Mutating a minibinder against trans-aconitate 2-methyltransferase

The target was trans-aconitate 2-methyltransferase from Nocardiaceae.

Target sequence: MADHTPAHTHPADPTHPEPDFENGAFDESFWDNLYNQRTAIWSGNPNAVLVQEASALAPGRALDIGCGEGADTLWLAGEGWNVTGVDISDVALGRARAAQQALASQTLAVDWRQEDVLDWTPPAAAFDLVSVHFLQVPPDELELTTRRFAAAVAPRGRLLIVGHSPSDSHASQHPAKHRLFAPEPVVAAAGDGFEVIHAEHRTRTTPDGDERIDTVVVLQRR

Starting binder sequence: SSARAARDAEEAFRRLVEYAREIRRVGEAARSGSLSEEEAEAELERILWAAYGTLMELPPEGREFLMELLKRHGKRSPQLGSIYRFIKFEVH

Predicted complex (target, then binder):
């Protein structure tokens, strides 16, 4: 091994050597682990908090911000919502459309849009549910983006914001810890027009068995 | 499609190895004083998000392959281990 240059040289020793991986990367142990964990992270299932909070609501218009590959959006649409899913990544949206097509036996009301939340204001009061899960914004943009999301909620509609919590046991060692937010700044940014249903640090167990803590904010617009 | 996913994951892993090398260089620059602590933290975060983005370019099956590669090789490489732990934290 050498390293960066590895010779120094070139990192790669780039060379190097070896296969760039020490041994065959895809041996039986690799495959056995993969099959045992295959659905653990990448199941395509909706976020549990979304399911918990939306299941009791009468379906209407929903906005899924940072929809990624569309699991939440498609779940909501399957529950009867008219859903707008927005994400900055055209690649993710392409995969979301493909996932929708695989469900072609169902009529799903979905509008997929490419939007950068730092440069986009959702339609005012247009949605009975605005859902934001694990969206990564710079800390100095949290207040403004949260206000914009809140403004998109129709009267009596709900705002659901979920992110990783600063109280998570691994947060202090996380290199992006400055982007984590507690519930209080979100509630403050949404403003006095909202009743707080939940604003808490909520524990969950991942498919891998790890215990995680999320920030969970559920607000209802008066 | 598993064979294709595995090949794509392996190519992505090679890119993550380059990010791991960048992380080491950032650490060296911080120790030498050519980057401040604040600059080094910002650069580390940039690199980790780029690594996350590389994973997210893959479809789900490829992501599973890539995470297993990171887990295995992260046992021997502190920088790959850091990438693994960062991504695992974010993807919950």
């Amino acid at each position: 091994m050498a390293d960066h240059t590895p010779a120094h040289t070139h990192p790669a020793d780039p060379t190097h050597p070896e296969p760039d991986f020490e041994n065959g990367a895809f041996d039986e142990s690799f495959w056995d682990n993969l099959y045992n964990q295959r659905t653990a992270i990448w199941s395509g299932n909706p976020n549990a908090v979304l399911v918990q909070e939306a299941s009791a609501l009468a379906p209407g218009r929903a906005l899924d911000i940072g929809c990624g590959e569309g699991a939440d959006t498609l779940w909501l649409a399957g529950e009867g919502w008219n859903v707008t899913g927005v994400d900055i990544s055209d690649v993710a949206l392409g995969r979301a459309r493909a996932a929708q097509q695989a469900l072609a036996s169902q009529t799903l009301a979905v509008d997929w849009r490419q939007e950068d939340v730092l440069d986009w204001t959702p339609p005012a009061a247009a949605f009975d549910l605005v859902s934001v899960h694990f969206l990564q914004v710079p800390p100095d943009e949290l207040e403004l983006t949260t206000r914009r999301f809140a403004a998109a909620v129709a009267p009596r509609g709900r705002l659901l914001i979920v992110g990783h919590s600063p109280s998570d046991s691994h947060a202090s060692q996380h290199p992006a810890k400055h982007r984590l937010f507690a519930p209080e700044p979100v509630v403050a940014a949404a403003g006095d027009g909202f009743e707080v249903i939940h604003a808490e640090h909520r524990t969950r167990t991942t498919p891998d068995g790890d215990e995680r803590i999320d920030t969970v904010v559920v607000l209802q617009r008066r | 499609s598993s064979a294709r996913a595995a090949r794509d994951a392996e190519e992505a892993f090679r890119r993550l190895v380059e990010y791991a090398r960048e992380i080491r260089r950032v650490g060296e620059a911080a120790r030498s004083g050519s980057l401040s602590e604040e600059e080094a933290e910002a650069e580390l975060e940039r690199i980790l998000w780029a690594a996350y983005g590389t994973l997210m370019e893959l479809p789900p099956e490829g992501r599973e392959f890539l995470m297993e590669l990171l887990k295995r090789h992260g046992k021997r490489s502190p920088q790959l281990g850091s990438i693994y732990r960062f991504i695992k934290f974010e993807v919950h």

All structures and binding changes described here came from computational predictions of each variant's interface, and none was measured.

The first mutant, R21L, was predicted to weaken binding relative to the starting design, which remained the baseline. Binder Arg21, in helix 1, had no stable target partner, so its contacts did not explain the loss. The mutant could not be placed reliably on the target.

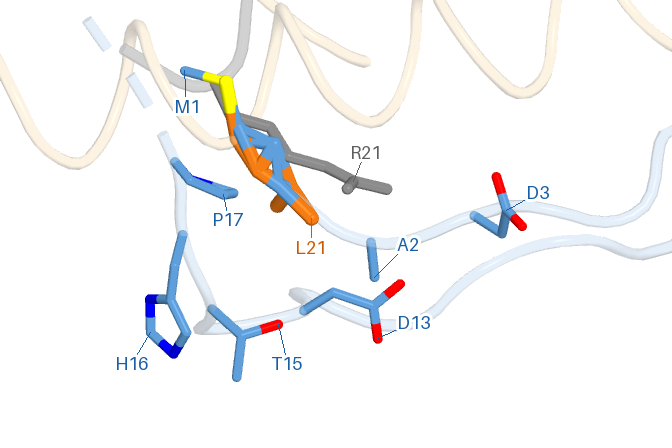
R21L near target His16 and Pro17, with the old side chain gray, the new one orange and target residues blue. Dashes in these pictures mark polar contacts in a single prediction; the discussion ignores those that don't recur across predictions.

Predicted affinity also fell with F65S/R72G/F89G. In binder helix 3, Phe65 had rested against target Phe30, Trp31 and Leu34, while Arg72 formed a salt bridge with target Asp27. In helix 4, Phe89 had nestled among target residues including His164, His174 and Leu180. Stripping away these side chains probably cost packing and charge pairing, but the resulting pose was uncertain and their effects could not be separated.

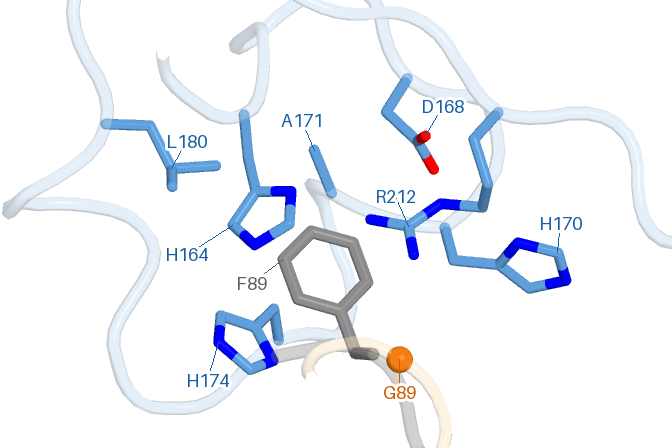
F89G laid onto the earlier pose, among target His164, His170, His174, Leu180 and Arg212.

R21E/E45M lowered predicted affinity. Binder Glu45, in helix 2, had made a hydrogen bond to target His178 and a salt bridge to target Arg179. Uncharged methionine cannot supply that ion pair, a plausible cost, although no dependable pose emerged and R21E may have contributed.

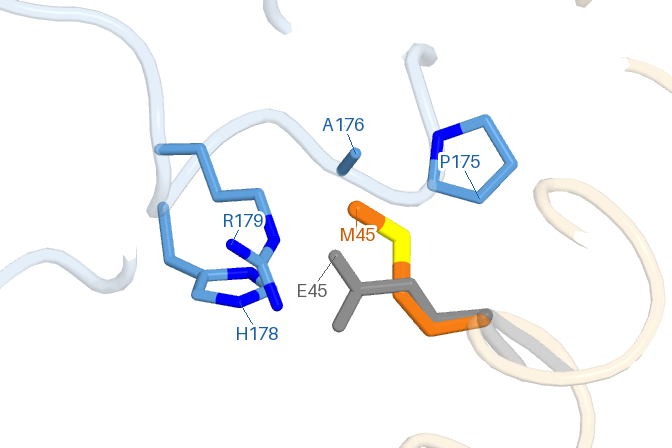
E45M laid onto the earlier pose, beside target Pro175, Ala176, His178 and Arg179.

R76L, in helix 3, was predicted to weaken binding. Binder Arg76 had made no consistent contact with the target, and the mutant's placement was unreliable, leaving the cause unclear.

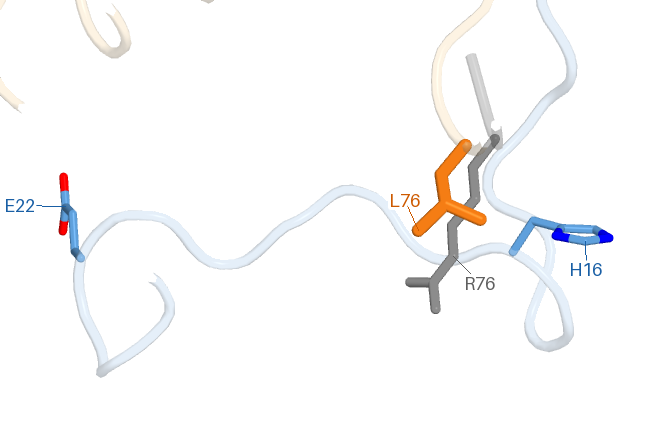
R76L with target His16 and Glu22.

With E64Q/F65K/K71T, all in helix 3, predicted affinity fell. Binder Glu64 had lain against target Trp42, and binder Lys71 had only grazed target Gln37. Lysine at position 65 replaced the ring facing target Phe30, Trp31 and Leu34. A charge may have suited that greasy patch poorly, but with several mutations and no trustworthy pose, none could be singled out.

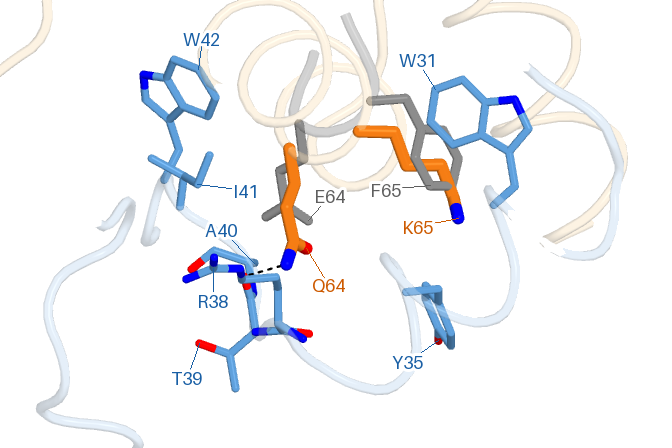
E64Q and F65K near target Trp31, Arg38, Ile41 and Trp42.

L48H, in helix 2, was predicted to strengthen binding and became the baseline. Binder His48 packed against target Pro175, as leucine had. Elsewhere, binder Glu64 gained a salt bridge to target Arg38, and binder Arg72 and His73 gained packing against target Phe30 and Pro19, respectively. The flat histidine ring may have fitted the proline better, or the benefit may have come from those distant adjustments.

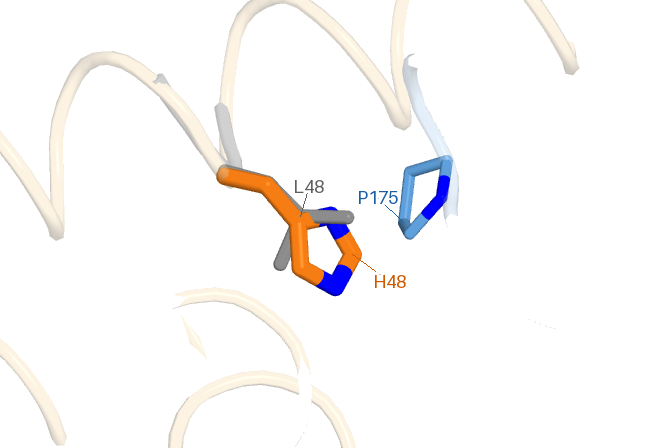
L48H beside target Pro175.

F89Y made predicted affinity fall sharply from this new baseline. Binder Phe89 had been surrounded by target His164, Asp168, His170, Ala171, His174, Leu180 and Arg212, with backbone hydrogen bonds to His164 and Arg212. Tyrosine adds only a hydroxyl, so the pocket perhaps lacked room or a hydrogen-bonding partner for it. The mutant's pose was too uncertain to confirm this.

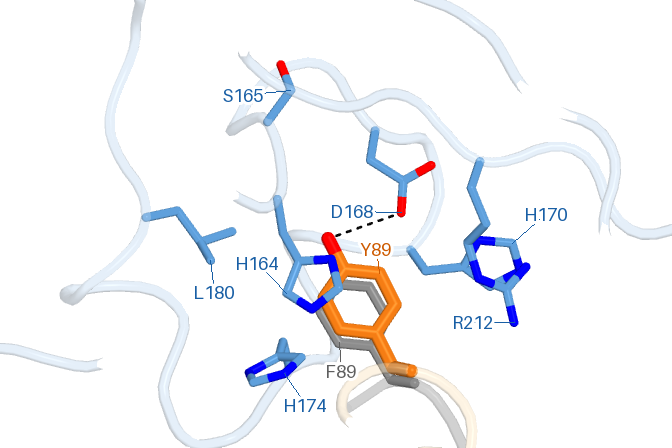
F89Y among target His164, Asp168, His170, His174, Leu180 and Arg212.

R25I/W49H/E90S was predicted to weaken binding greatly and gave no reliable pose. Binder Arg25, in helix 1, had lacked a steady partner, but Trp49 in helix 2 had covered target Gln136 and Ala176. Binder Glu90, in helix 4, had hydrogen-bonded to target Gln136 and His174. Serine was probably too short to preserve those bonds, and histidine offered less packing surface than tryptophan. Either could have mattered.

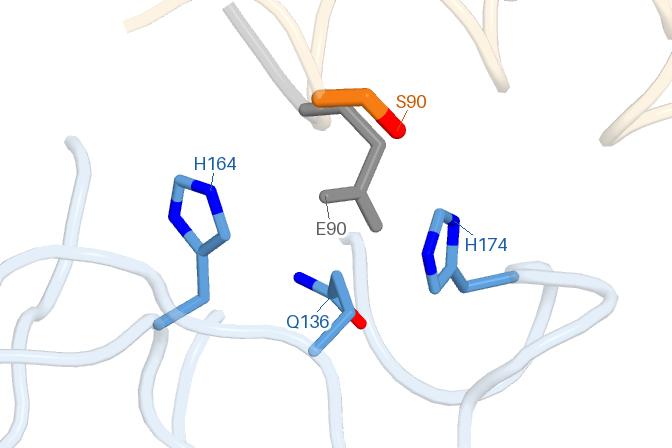
E90S laid onto the earlier pose, with target Gln136, His164 and His174.

Predicted affinity rose with F65R/L69A/H92N, and all three mutations were carried forward. The binder shifted, and its positions 65 and 69 in helix 3 lost their packing against the patch formed by target Phe26, Phe30, Trp31 and Leu34. Helix 1 lost contacts too. At the binder's tail, Asn92 gave up histidine's contact with target Ile41, kept those with target Arg204 and Thr206, and added a backbone hydrogen bond to target Arg212. That bond may have helped, but the contacts did not readily explain a net gain. Evidently Phe65 was dispensable in this combination.

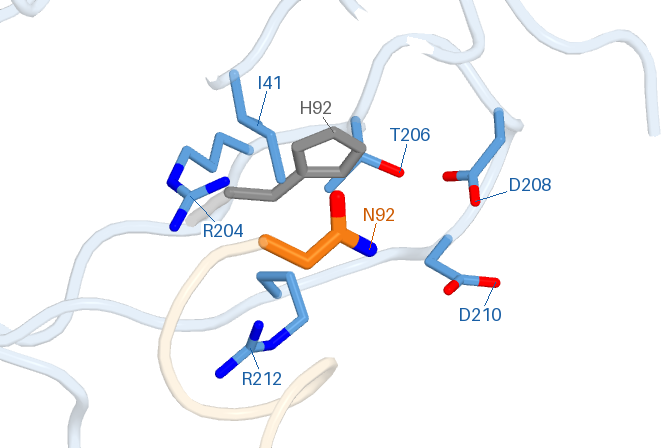
H92N near target Ile41, Arg204, Thr206 and Arg212.

R65F/N92D raised predicted affinity further and became the baseline. The pose shifted again, with binder Phe65 back against target Phe30, Trp31 and Leu34. In helix 1, Ala6, Glu10 and Phe13 picked up target Trp31, Phe26 and Phe21, respectively. Binder Asp92 lost the backbone bond to target Arg212 and brought a negative charge near target Asp208 and Asp210. Restored aromatic packing was therefore a plausible source of the gain, although neither mutation was tested alone.

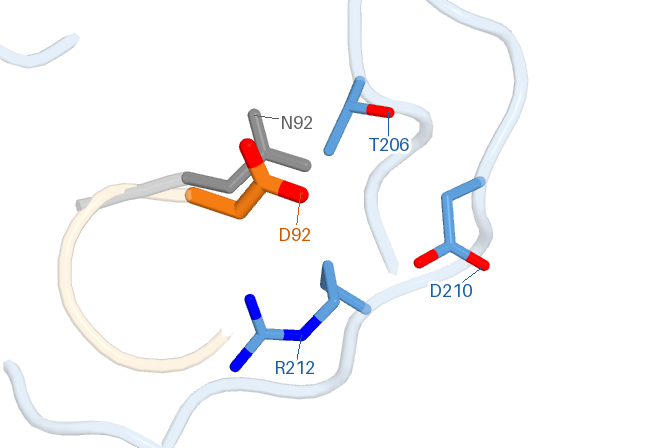
N92D near target Thr206, Asp210 and Arg212, with the old binder laid onto the new pose.

R63K/F65E/D92H brought a large fall in predicted affinity. In binder helix 3, Lys63 still touched target Trp42 but lacked arginine's salt bridge to target Glu69. Binder Glu65 left the hydrophobic patch, and His92 only brushed target Arg204. As the pose moved, helix 1 lost its recently gained packing. The damage may have been spread across several of these sites.

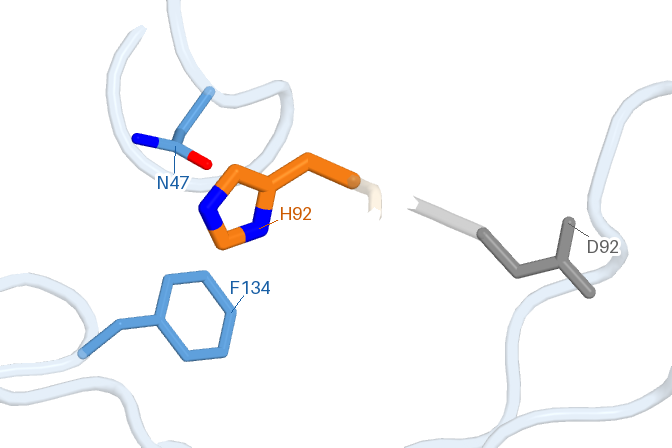
D92H near target Asn47 and Phe134, with the old binder laid onto the new pose.

W49R/R63K was also predicted to weaken binding substantially. Binder Arg49 traded tryptophan's packing on target Gln136 and Ala176 for a hydrogen bond to Gln136, and placed a positive charge near target Arg179. This time binder Lys63 kept its contacts with both target Trp42 and Glu69. Lost packing and repulsion at position 49 offered a reasonable explanation, though R63K appeared in both of these steep declines and could not be cleared.

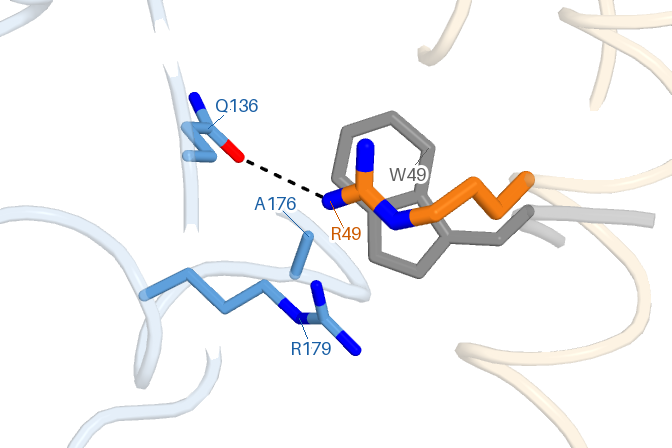
W49R beside target Gln136, Ala176 and Arg179.

E68A/R72E/D92N left predicted affinity about the same and was not kept. In helix 3, binder position 68 lost its packing against target Phe30, and position 72 lost its bonds to target Asp27 and Ser29. Binder Asn92 regained the backbone bond to target Arg212 and removed a charge from beside the target's aspartates. Gains at the tail may have offset losses along the helix.

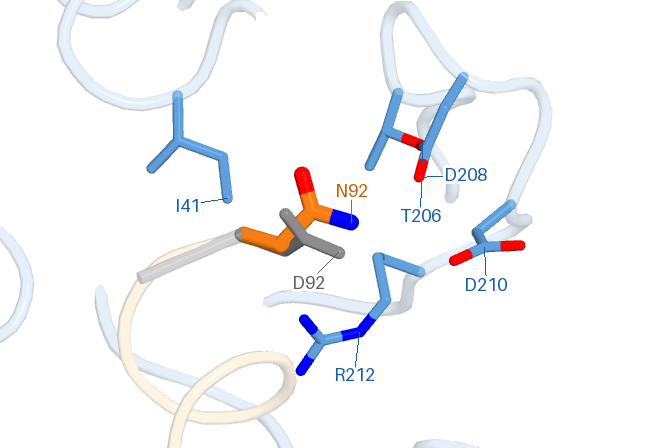
D92N near target Thr206, Asp208, Asp210 and Arg212.

Predicted affinity held roughly steady with E28Q, and the baseline stayed in place. Binder Glu28, in helix 1, had no regular partner, whereas glutamine reached target Pro14. A little extra packing appeared elsewhere as well, showing that added contacts need not raise predicted affinity.

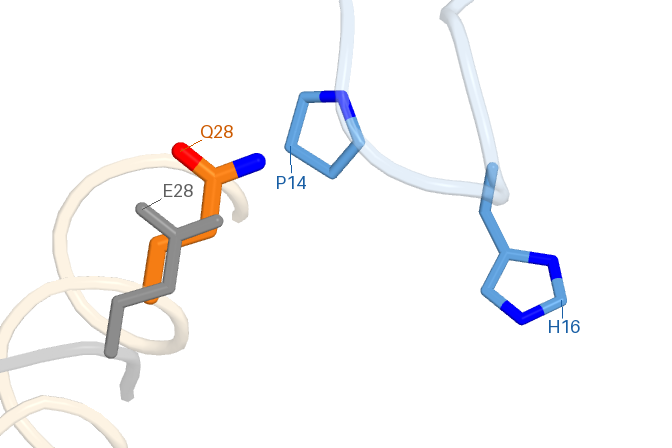
E28Q beside target Pro14 and His16.

With F13I/R21V/R24M, all in helix 1, predicted affinity fell steeply. Binder Ile13 kept contact with target Phe21 and added target Phe26. However, binder Val21 lost the salt bridge that Arg21 made to target Glu18 in this baseline, and Met24 lost a glancing contact with target His16. The binder shifted, and its Arg14, Glu64 and Glu68 came away from target Phe21, Trp42 and Phe30, respectively. The missing ion pair may have mattered, as may the poorer helix-forming tendency of branched valine.

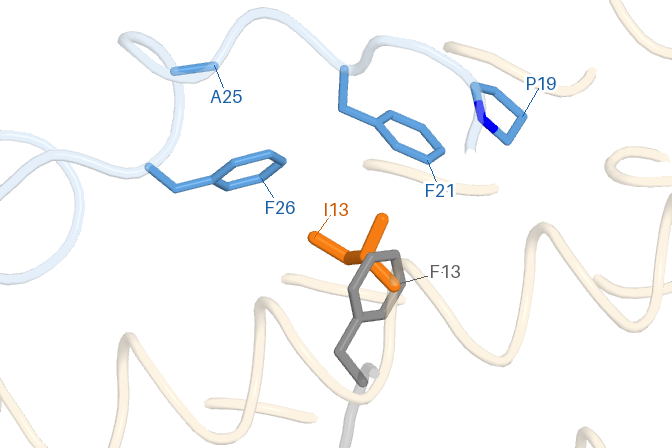
F13I among target Pro19, Phe21, Ala25 and Phe26.

The best design overall was the baseline reached with R65F/N92D. It differed from the start by L48H/L69A/H92D, had a confidently modelled interface, and was predicted to bind far more strongly.

Final binder sequence: SSARAARDAEEAFRRLVEYAREIRRVGEAARSGSLSEEEAEAELERIHWAAYGTLMELPPEGREFLMEALKRHGKRSPQLGSIYRFIKFEVD

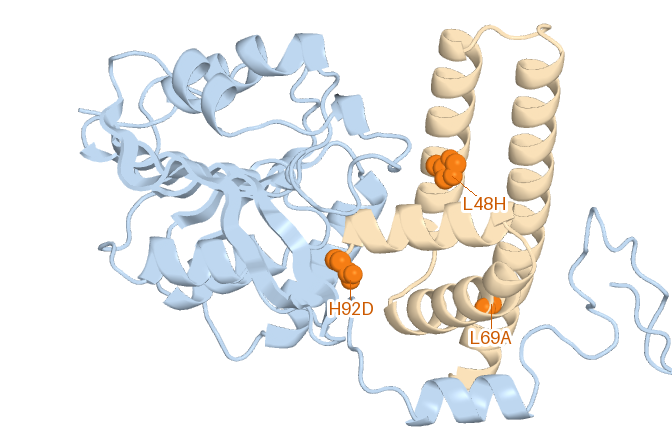
The whole final complex, with the target pale blue, the binder pale orange and side chains that differ from the start as orange spheres.

The predictions favored a binder with phenylalanine at position 89, in the target's histidine-rich pocket, and histidine at 48, against target Pro175. Single mutations supported both choices, as well as keeping arginine rather than leucine at binder positions 21 and 76. Combined mutations suggested, less firmly, keeping binder Trp49 against target Gln136 and Ala176, Glu90 bonded to target Gln136 and His174, Glu45 paired with target Arg179, and Arg63 beside target Trp42 and Glu69.

The favored arrangement also set binder Phe65 against target Phe30, Trp31 and Leu34, although one improved mutant managed without it. Alanine sufficed at binder position 69, and both aspartate and asparagine were compatible with gains at 92. The predictions argued against even an added hydroxyl at binder position 89 and, more tentatively, against a positive charge near target Arg179 or a shortened side chain at binder position 90.